The target was a DUF6527 family protein.

Target sequence: MKRLRQWWNRWLVFTGQRLPSYSYQYVSDFPDARQVHTVYLLGKPGREWLVGFLCPCNCGQFIELSLLPTTKPRWKLAVHANEDTVSLRPSVWRTVGCRSHFFLTNGLIKWC

Starting minibinder sequence: QEEAQDSQVTLLLRLLARVEFLVDRYAEEKNKLGSSELKKIVTDFSKNREKILEAINQNSSPEKYIKILRKYLEEFRARFRQRA

Co-folded model of the target and the binder:
Amino acid sequence: MKRLRQWWNRWLVFTGQRLPSYSYQYVSDFPDARQVHTVYLLGKPGREWLVGFLCPCNCGQFIELSLLPTTKPRWKLAVHANEDTVSLRPSVWRTVGCRSHFFLTNGLIKWC
Amino acid sequence: QEEAQDSQVTLLLRLLARVEFLVDRYAEEKNKLGSSELKKIVTDFSKNREKILEAINQNSSPEKYIKILRKYLEEFRARFRQRA
Repeated sequence: MKRLRQWWNRWLVFTGQRLPSYSYQYVSDFPDARQVHTVYLLGKPGREWLVGFLCPCNCGQFIELSLLPTTKPRWKLAVHANEDTVSLRPSVWRTVGCRSHFFLTNGLIKWC
Repeated sequence: QEEAQDSQVTLLLRLLARVEFLVDRYAEEKNKLGSSELKKIVTDFSKNREKILEAINQNSSPEKYIKILRKYLEEFRARFRQRA
């Protein structure tokens, strides 16, 4: 069931009927060659500290967001292992550069 | 929520993740790596880990802990290079 759903979603993205979905990858450090539509997670499952991903506007900026509860700002991460996606709350609002403002929910970008 | 690029906080978190990875590798391979210096570093890191997280949260002495974590990484690189 999971492989059939993933294959169907990739086919829908290929045909233009569905937007690309962000997947996630646990890493020991952020790679130099960063993949689009991939959320890199630093830390351990259930104890993630930092997320990083390329800005969805395609400006080339790499966004790094703290997950630690006592930092300001901080975000909450949800990992949806069955769907191979993630969510972040609250929204991300870049105050410089491209000034993008969006939610990442179930792997999909929702622009504000 | 506005993205505030706190470069000292993100740098500390990245260094902490790198040291944690190497400590895990040391625990898996300690019969092969066997260094008493690495054991001391792992022990010292274990004592400092909670202090480093607290310092990140309170934004207190970030340069101090950046130096400490970089020293740990340098010692790990030196020992891994000796065995390569």

All structures and binding outcomes described here were predicted by computation, and none was measured.

The first candidate tried R18I in the binder's first helix, and modelled binding dropped relative to the parent, the best design so far. Neither sequence could be placed reliably on the target, so no contact explained the drop. The starting design remained the parent.

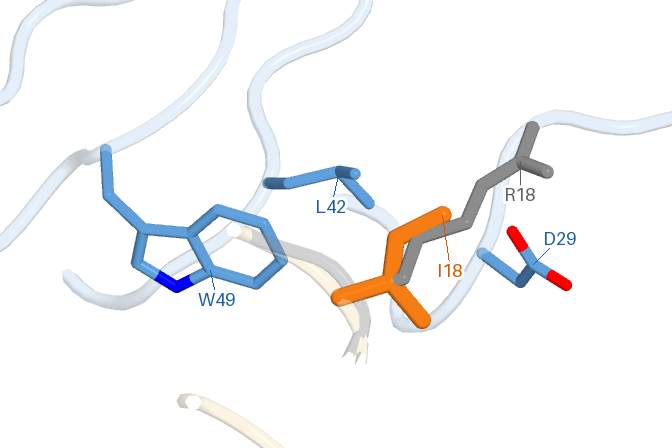
R18I near target D29, L42 and W49, with the old binder laid onto the new pose, the old side chain gray, the new one orange and target residues blue. Dashes in these pictures mark polar contacts in a single prediction; some don't hold up in repeat predictions, and the text doesn't count them.

Predicted affinity following A4R/R18L/D24S turned out lower. These mutations, in the binder's opening loop and first helix, left its placement just as uncertain. None could be blamed individually, and all were discarded.

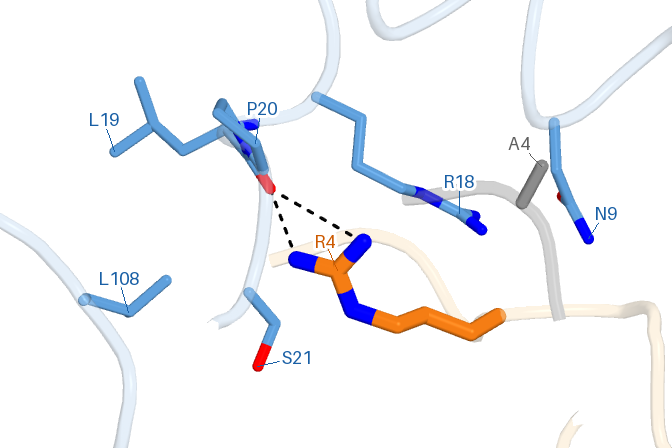
A4R near target N9, R18, L19, P20, S21 and L108, with the old binder overlaid on the new pose.

Following E2N/A4Q/N57A, the modelled complex was more stable, and a credible binding mode emerged. In the binder's loop, N2 rested against target P90 and formed a backbone-to-backbone hydrogen bond with target W93, while Q4 grazed target W93, R94 and V96. In the second helix, A57 met target T70. The credit belonged to the set, which became the parent.

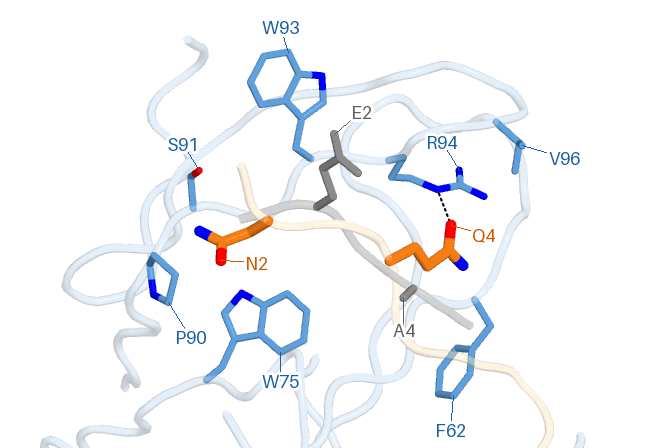
E2N/A4Q among target F62, W75, P90, S91, W93, R94 and V96.

The Q1D/D24E/A57E variant was predicted to bind less tightly than the parent. Binder Q1 had brushed target W93, D24 had formed a salt bridge with target K44, and A57 had sat against target T70. The candidate had no dependable pose. A longer acid at 24 or a new charge at either other site could have been responsible, and the parent stayed.

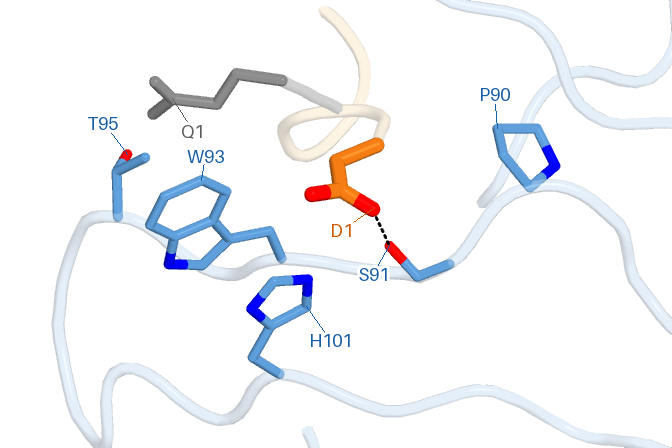
Q1D near target P90, S91, W93, T95 and H101.

Q5V in the binder's loop was expected to lower affinity. Glutamine had lain against target S66 and P73 and hydrogen-bonded to their backbone. Valine's short, nonpolar side chain could form no such bonds, plausibly explaining why the pose became uncertain. Q5 was retained.

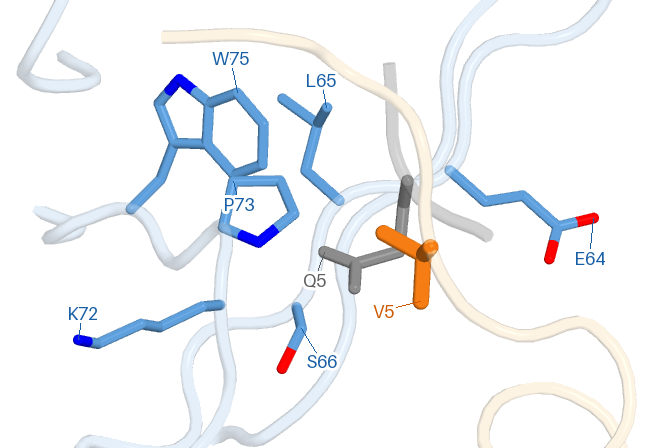
Q5V beside target E64, L65, S66, K72, P73 and W75.

The next candidate tried Q5L, and binding fell in the model. Leucine was closer to glutamine in size, yet it too left the binder without a reliable placement. This suggested that the amide's bonds to the target backbone mattered more than bulk, and Q5 stayed.

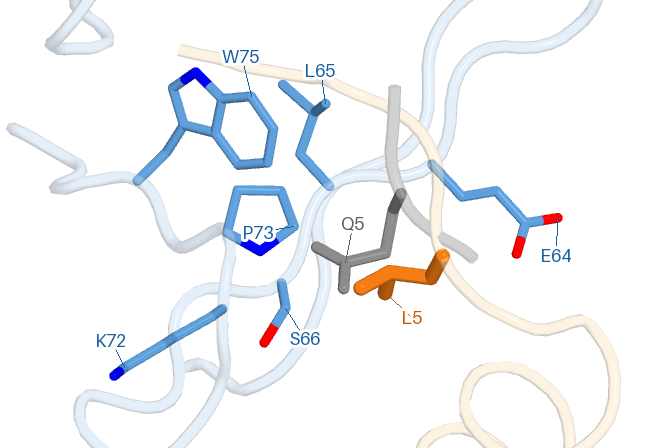
Q5L beside target E64, L65, S66, K72, P73 and W75.

Computed affinity following L13F turned out about the same. On the first helix, leucine had nestled against target L50, S66 and L68, whereas the larger ring met target T71 and K72 in a shifted pose. Binder R14 gained contact with target E64, and binder A17 and R18 with target L50. However, binder Q5 lost its hold on target S66, and T10 left target L50. Gains and losses apparently cancelled, and the parent was kept.

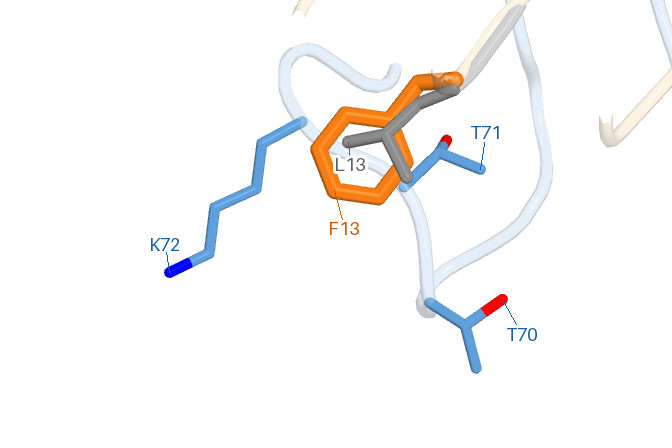
L13F near target T70, T71 and K72, with the old binder overlaid on the new pose.

Following Q5A/R25K/L69N, the predicted complex was less stable and had no well-defined pose. Alanine removed the amide that bonded to target S66 and P73, consistent with the earlier losses at position 5. Binder R25 and L69 had made no lasting target contact, although changing them might have disturbed the first and third helices. The set was dropped.

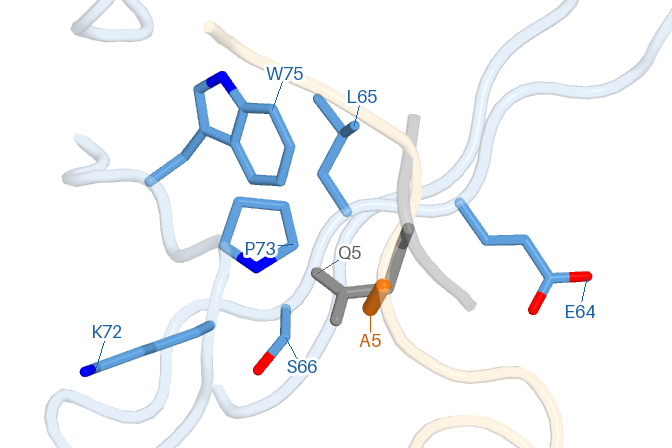
Q5A beside target E64, L65, S66, K72, P73 and W75.

The R18N variant was expected to bind about as well as the parent. Asparagine kept arginine's contact with target D29 and added hydrogen bonds to it and to the backbone of target S28, while binder R14 lost touch with target L50. New hydrogen bonds may merely have replaced bonds to water. The parent stood.

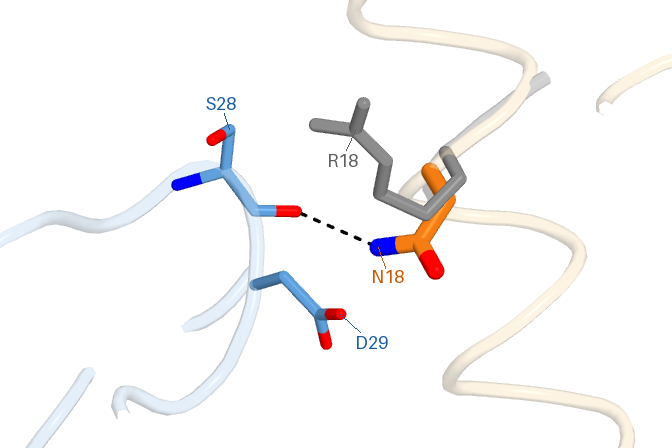
R18N beside target S28 and D29.

D24N in the binder's first helix was expected to reduce affinity. Asparagine preserved aspartate's shape but removed the charge that paired with target K44, and the pose became unreliable. The salt bridge therefore appeared important, and D24 was retained.

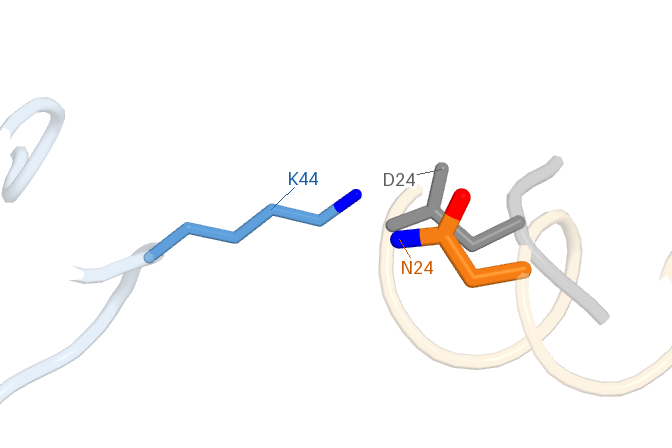
D24N beside target K44.

Another candidate tried E20A, and modelled binding weakened. This first-helix glutamate had lain against target W49, and with alanine no trustworthy pose remained. A methyl group probably covered too little of the tryptophan, though the lost charge might also have mattered. E20 stayed.

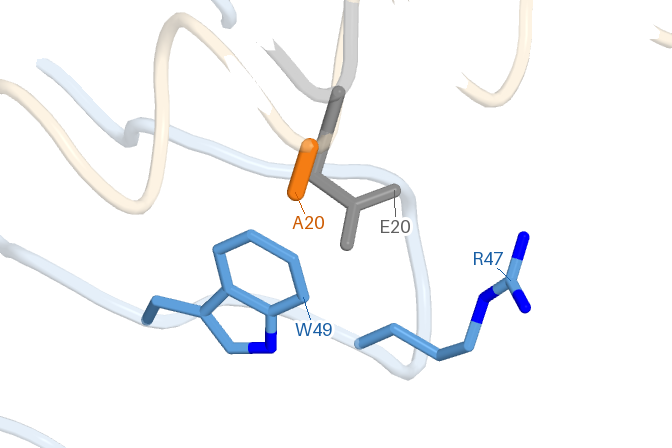
E20A beside target R47 and W49.

Predicted affinity following E3Q/L22E/Q58N turned out essentially unchanged. In the binder's loop, E3 had leaned on target T95, whereas Q3 only skimmed target P73, W75, W93 and T95. Helical positions 22 and 58 had no persistent target contact before or after. Binder D24 settled closer against target K44, without evident benefit, and the set was not adopted.

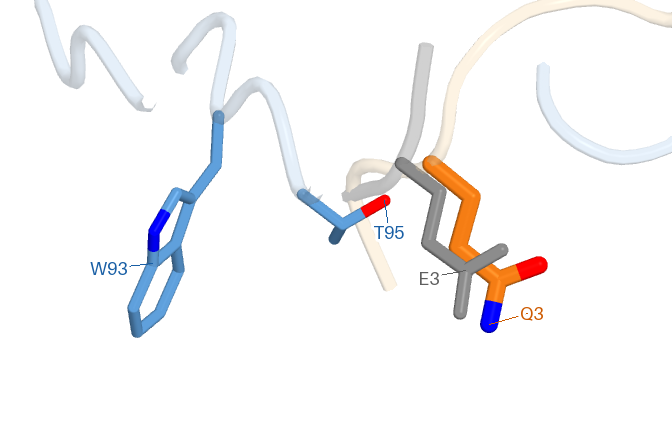
E3Q beside target W93 and T95.

Following L13I, the computed complex was more stable. Isoleucine kept leucine's contacts with target L50 and L68 and exchanged target S66 for W49. Its branching probably fitted this hydrophobic patch better than leucine or the bulkier phenylalanine had. The gain came although binder R14 lost its salt bridge with target D29, and this candidate became the parent.

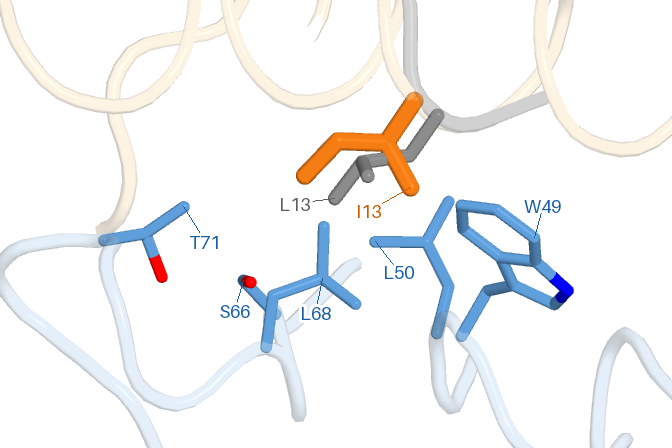
L13I among target W49, L50, S66, L68 and T71.

The L16Q variant was predicted to bind far more tightly than the parent. Both side chains reached from the first helix to target W49, and the bridge between binder R14 and target D29 returned. Glutamine may have suited a partly exposed site, laying its methylenes on the ring while offering its amide to water, but the contacts did not fully explain so large a gain. L16Q was carried forward.

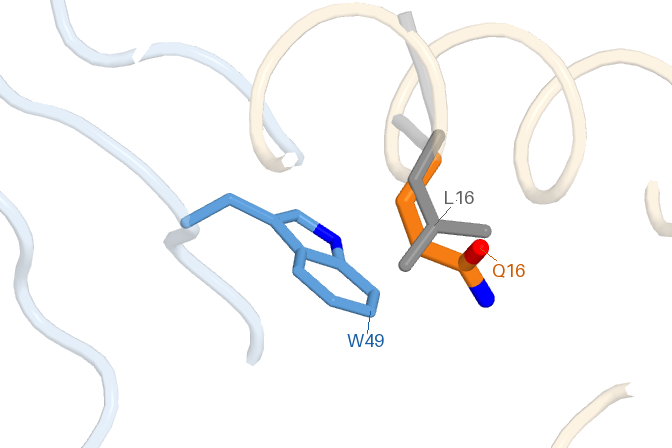
L16Q beside target W49.

T10L in the binder's first helix was expected to raise affinity. Threonine had touched target L50 and E64, while leucine touched only E64, so the contacts offered no clear explanation. Leucine's greater preference for helices might have steadied this end of the binding helix. The mutation joined the parent.

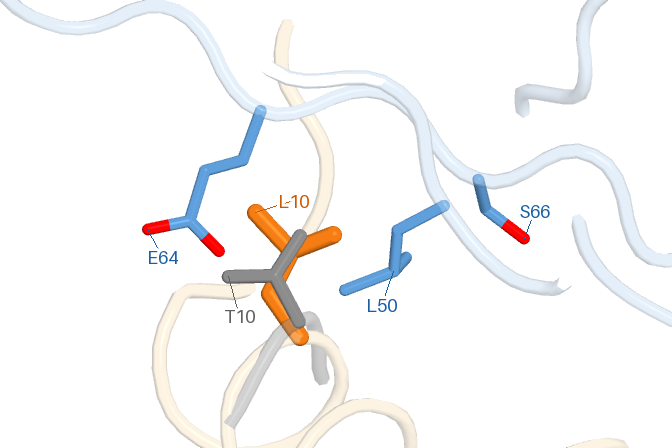
T10L near target L50, E64 and S66.

The next candidate tried Q16H, and binding declined in the model. Histidine still lay against target W49, and binder F21 gained contact with target G43, so lost contacts were not the evident cause. Position 16 perhaps needed both polarity and flexibility, with leucine lacking the former and histidine the latter. Q16 was kept.

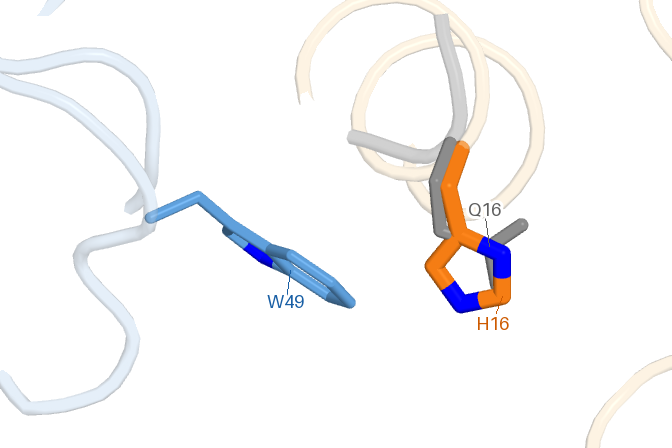
Q16H beside target W49.

Computed affinity following E20Q turned out lower. Contact with target W49 persisted, and binder R14 was no longer close to the like-charged target R34, neither of which explained a loss. Since alanine and glutamine both removed a negative charge, longer-range attraction to nearby target R47 was a possible reason for preferring glutamate. E20 remained.

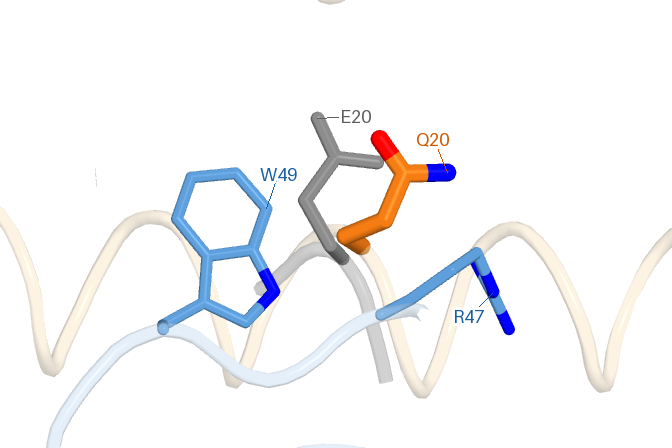
E20Q beside target R47 and W49.

Following R18I/F21L/Q58N, the modelled complex was about equally stable. Binder I18 still touched target D29 but lacked the salt bridge that R18 made in this parent. Binder L21 kept phenylalanine's contacts with target S28 and K44 and added G43, while position 58 still had no steady partner. Elsewhere, binder E28 paired with target K44 and R14 reached target L50, but A57 left target T70. These exchanges seemed to balance, and the parent was retained.

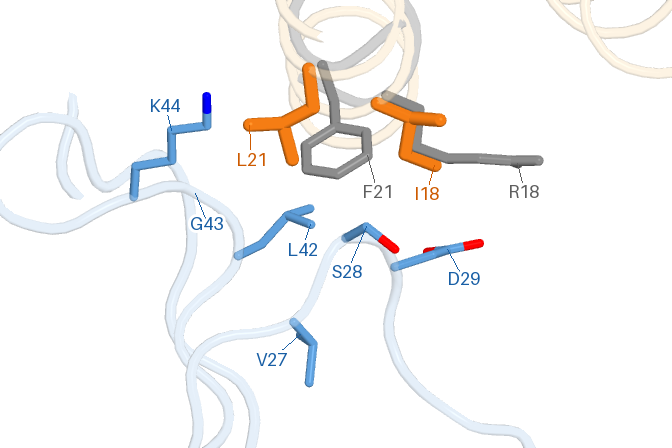
F21L/R18I among target V27, S28, D29, L42, G43 and K44.

The best design overall thus carried E2N/A4Q/T10L/L13I/L16Q/N57A. It had a confidently modelled interface and was predicted to bind far better than the starting design.

Final sequence: QNEQQDSQVLLLIRLQARVEFLVDRYAEEKNKLGSSELKKIVTDFSKNREKILEAIAQNSSPEKYIKILRKYLEEFRARFRQRA

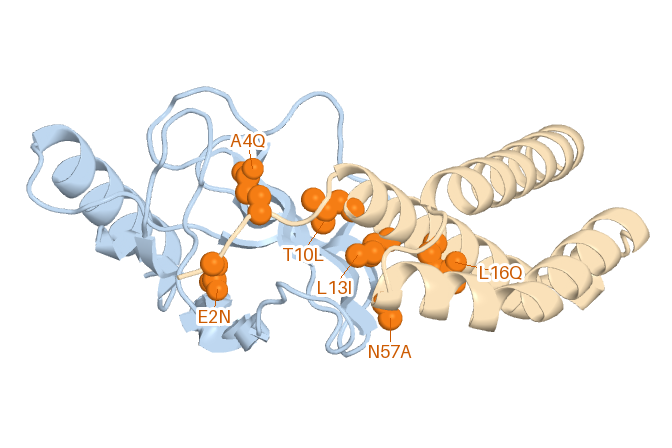
The whole final complex, with the target pale blue, the binder pale orange and side chains that differ from the start as orange spheres.

The predictions favored a binder that laid its first helix across the target's strands and surrounded target W49, using I13, Q16, A17 and E20, with L53 from the second helix. Position 13 did best with isoleucine against target W49, L50 and L68, position 16 with a flexible, polar glutamine, and position 10 with leucine against target E64. A small alanine at 57 met target T70, although its contribution was never isolated.

Around this core, the predictions favored glutamine at binder position 5, finally hydrogen-bonded to the backbone of target K72 and P73, glutamate at 20, and aspartate at 24, paired with target K44 and R47. Binder R14 and R18 both bridged to target D29, though positions 18 and 21 tolerated some change once the pose was established. The changes to avoid, according to the predictions, were nonpolar replacements for Q5, loss of the negative charge at 20 or 24, and leucine or histidine in place of Q16.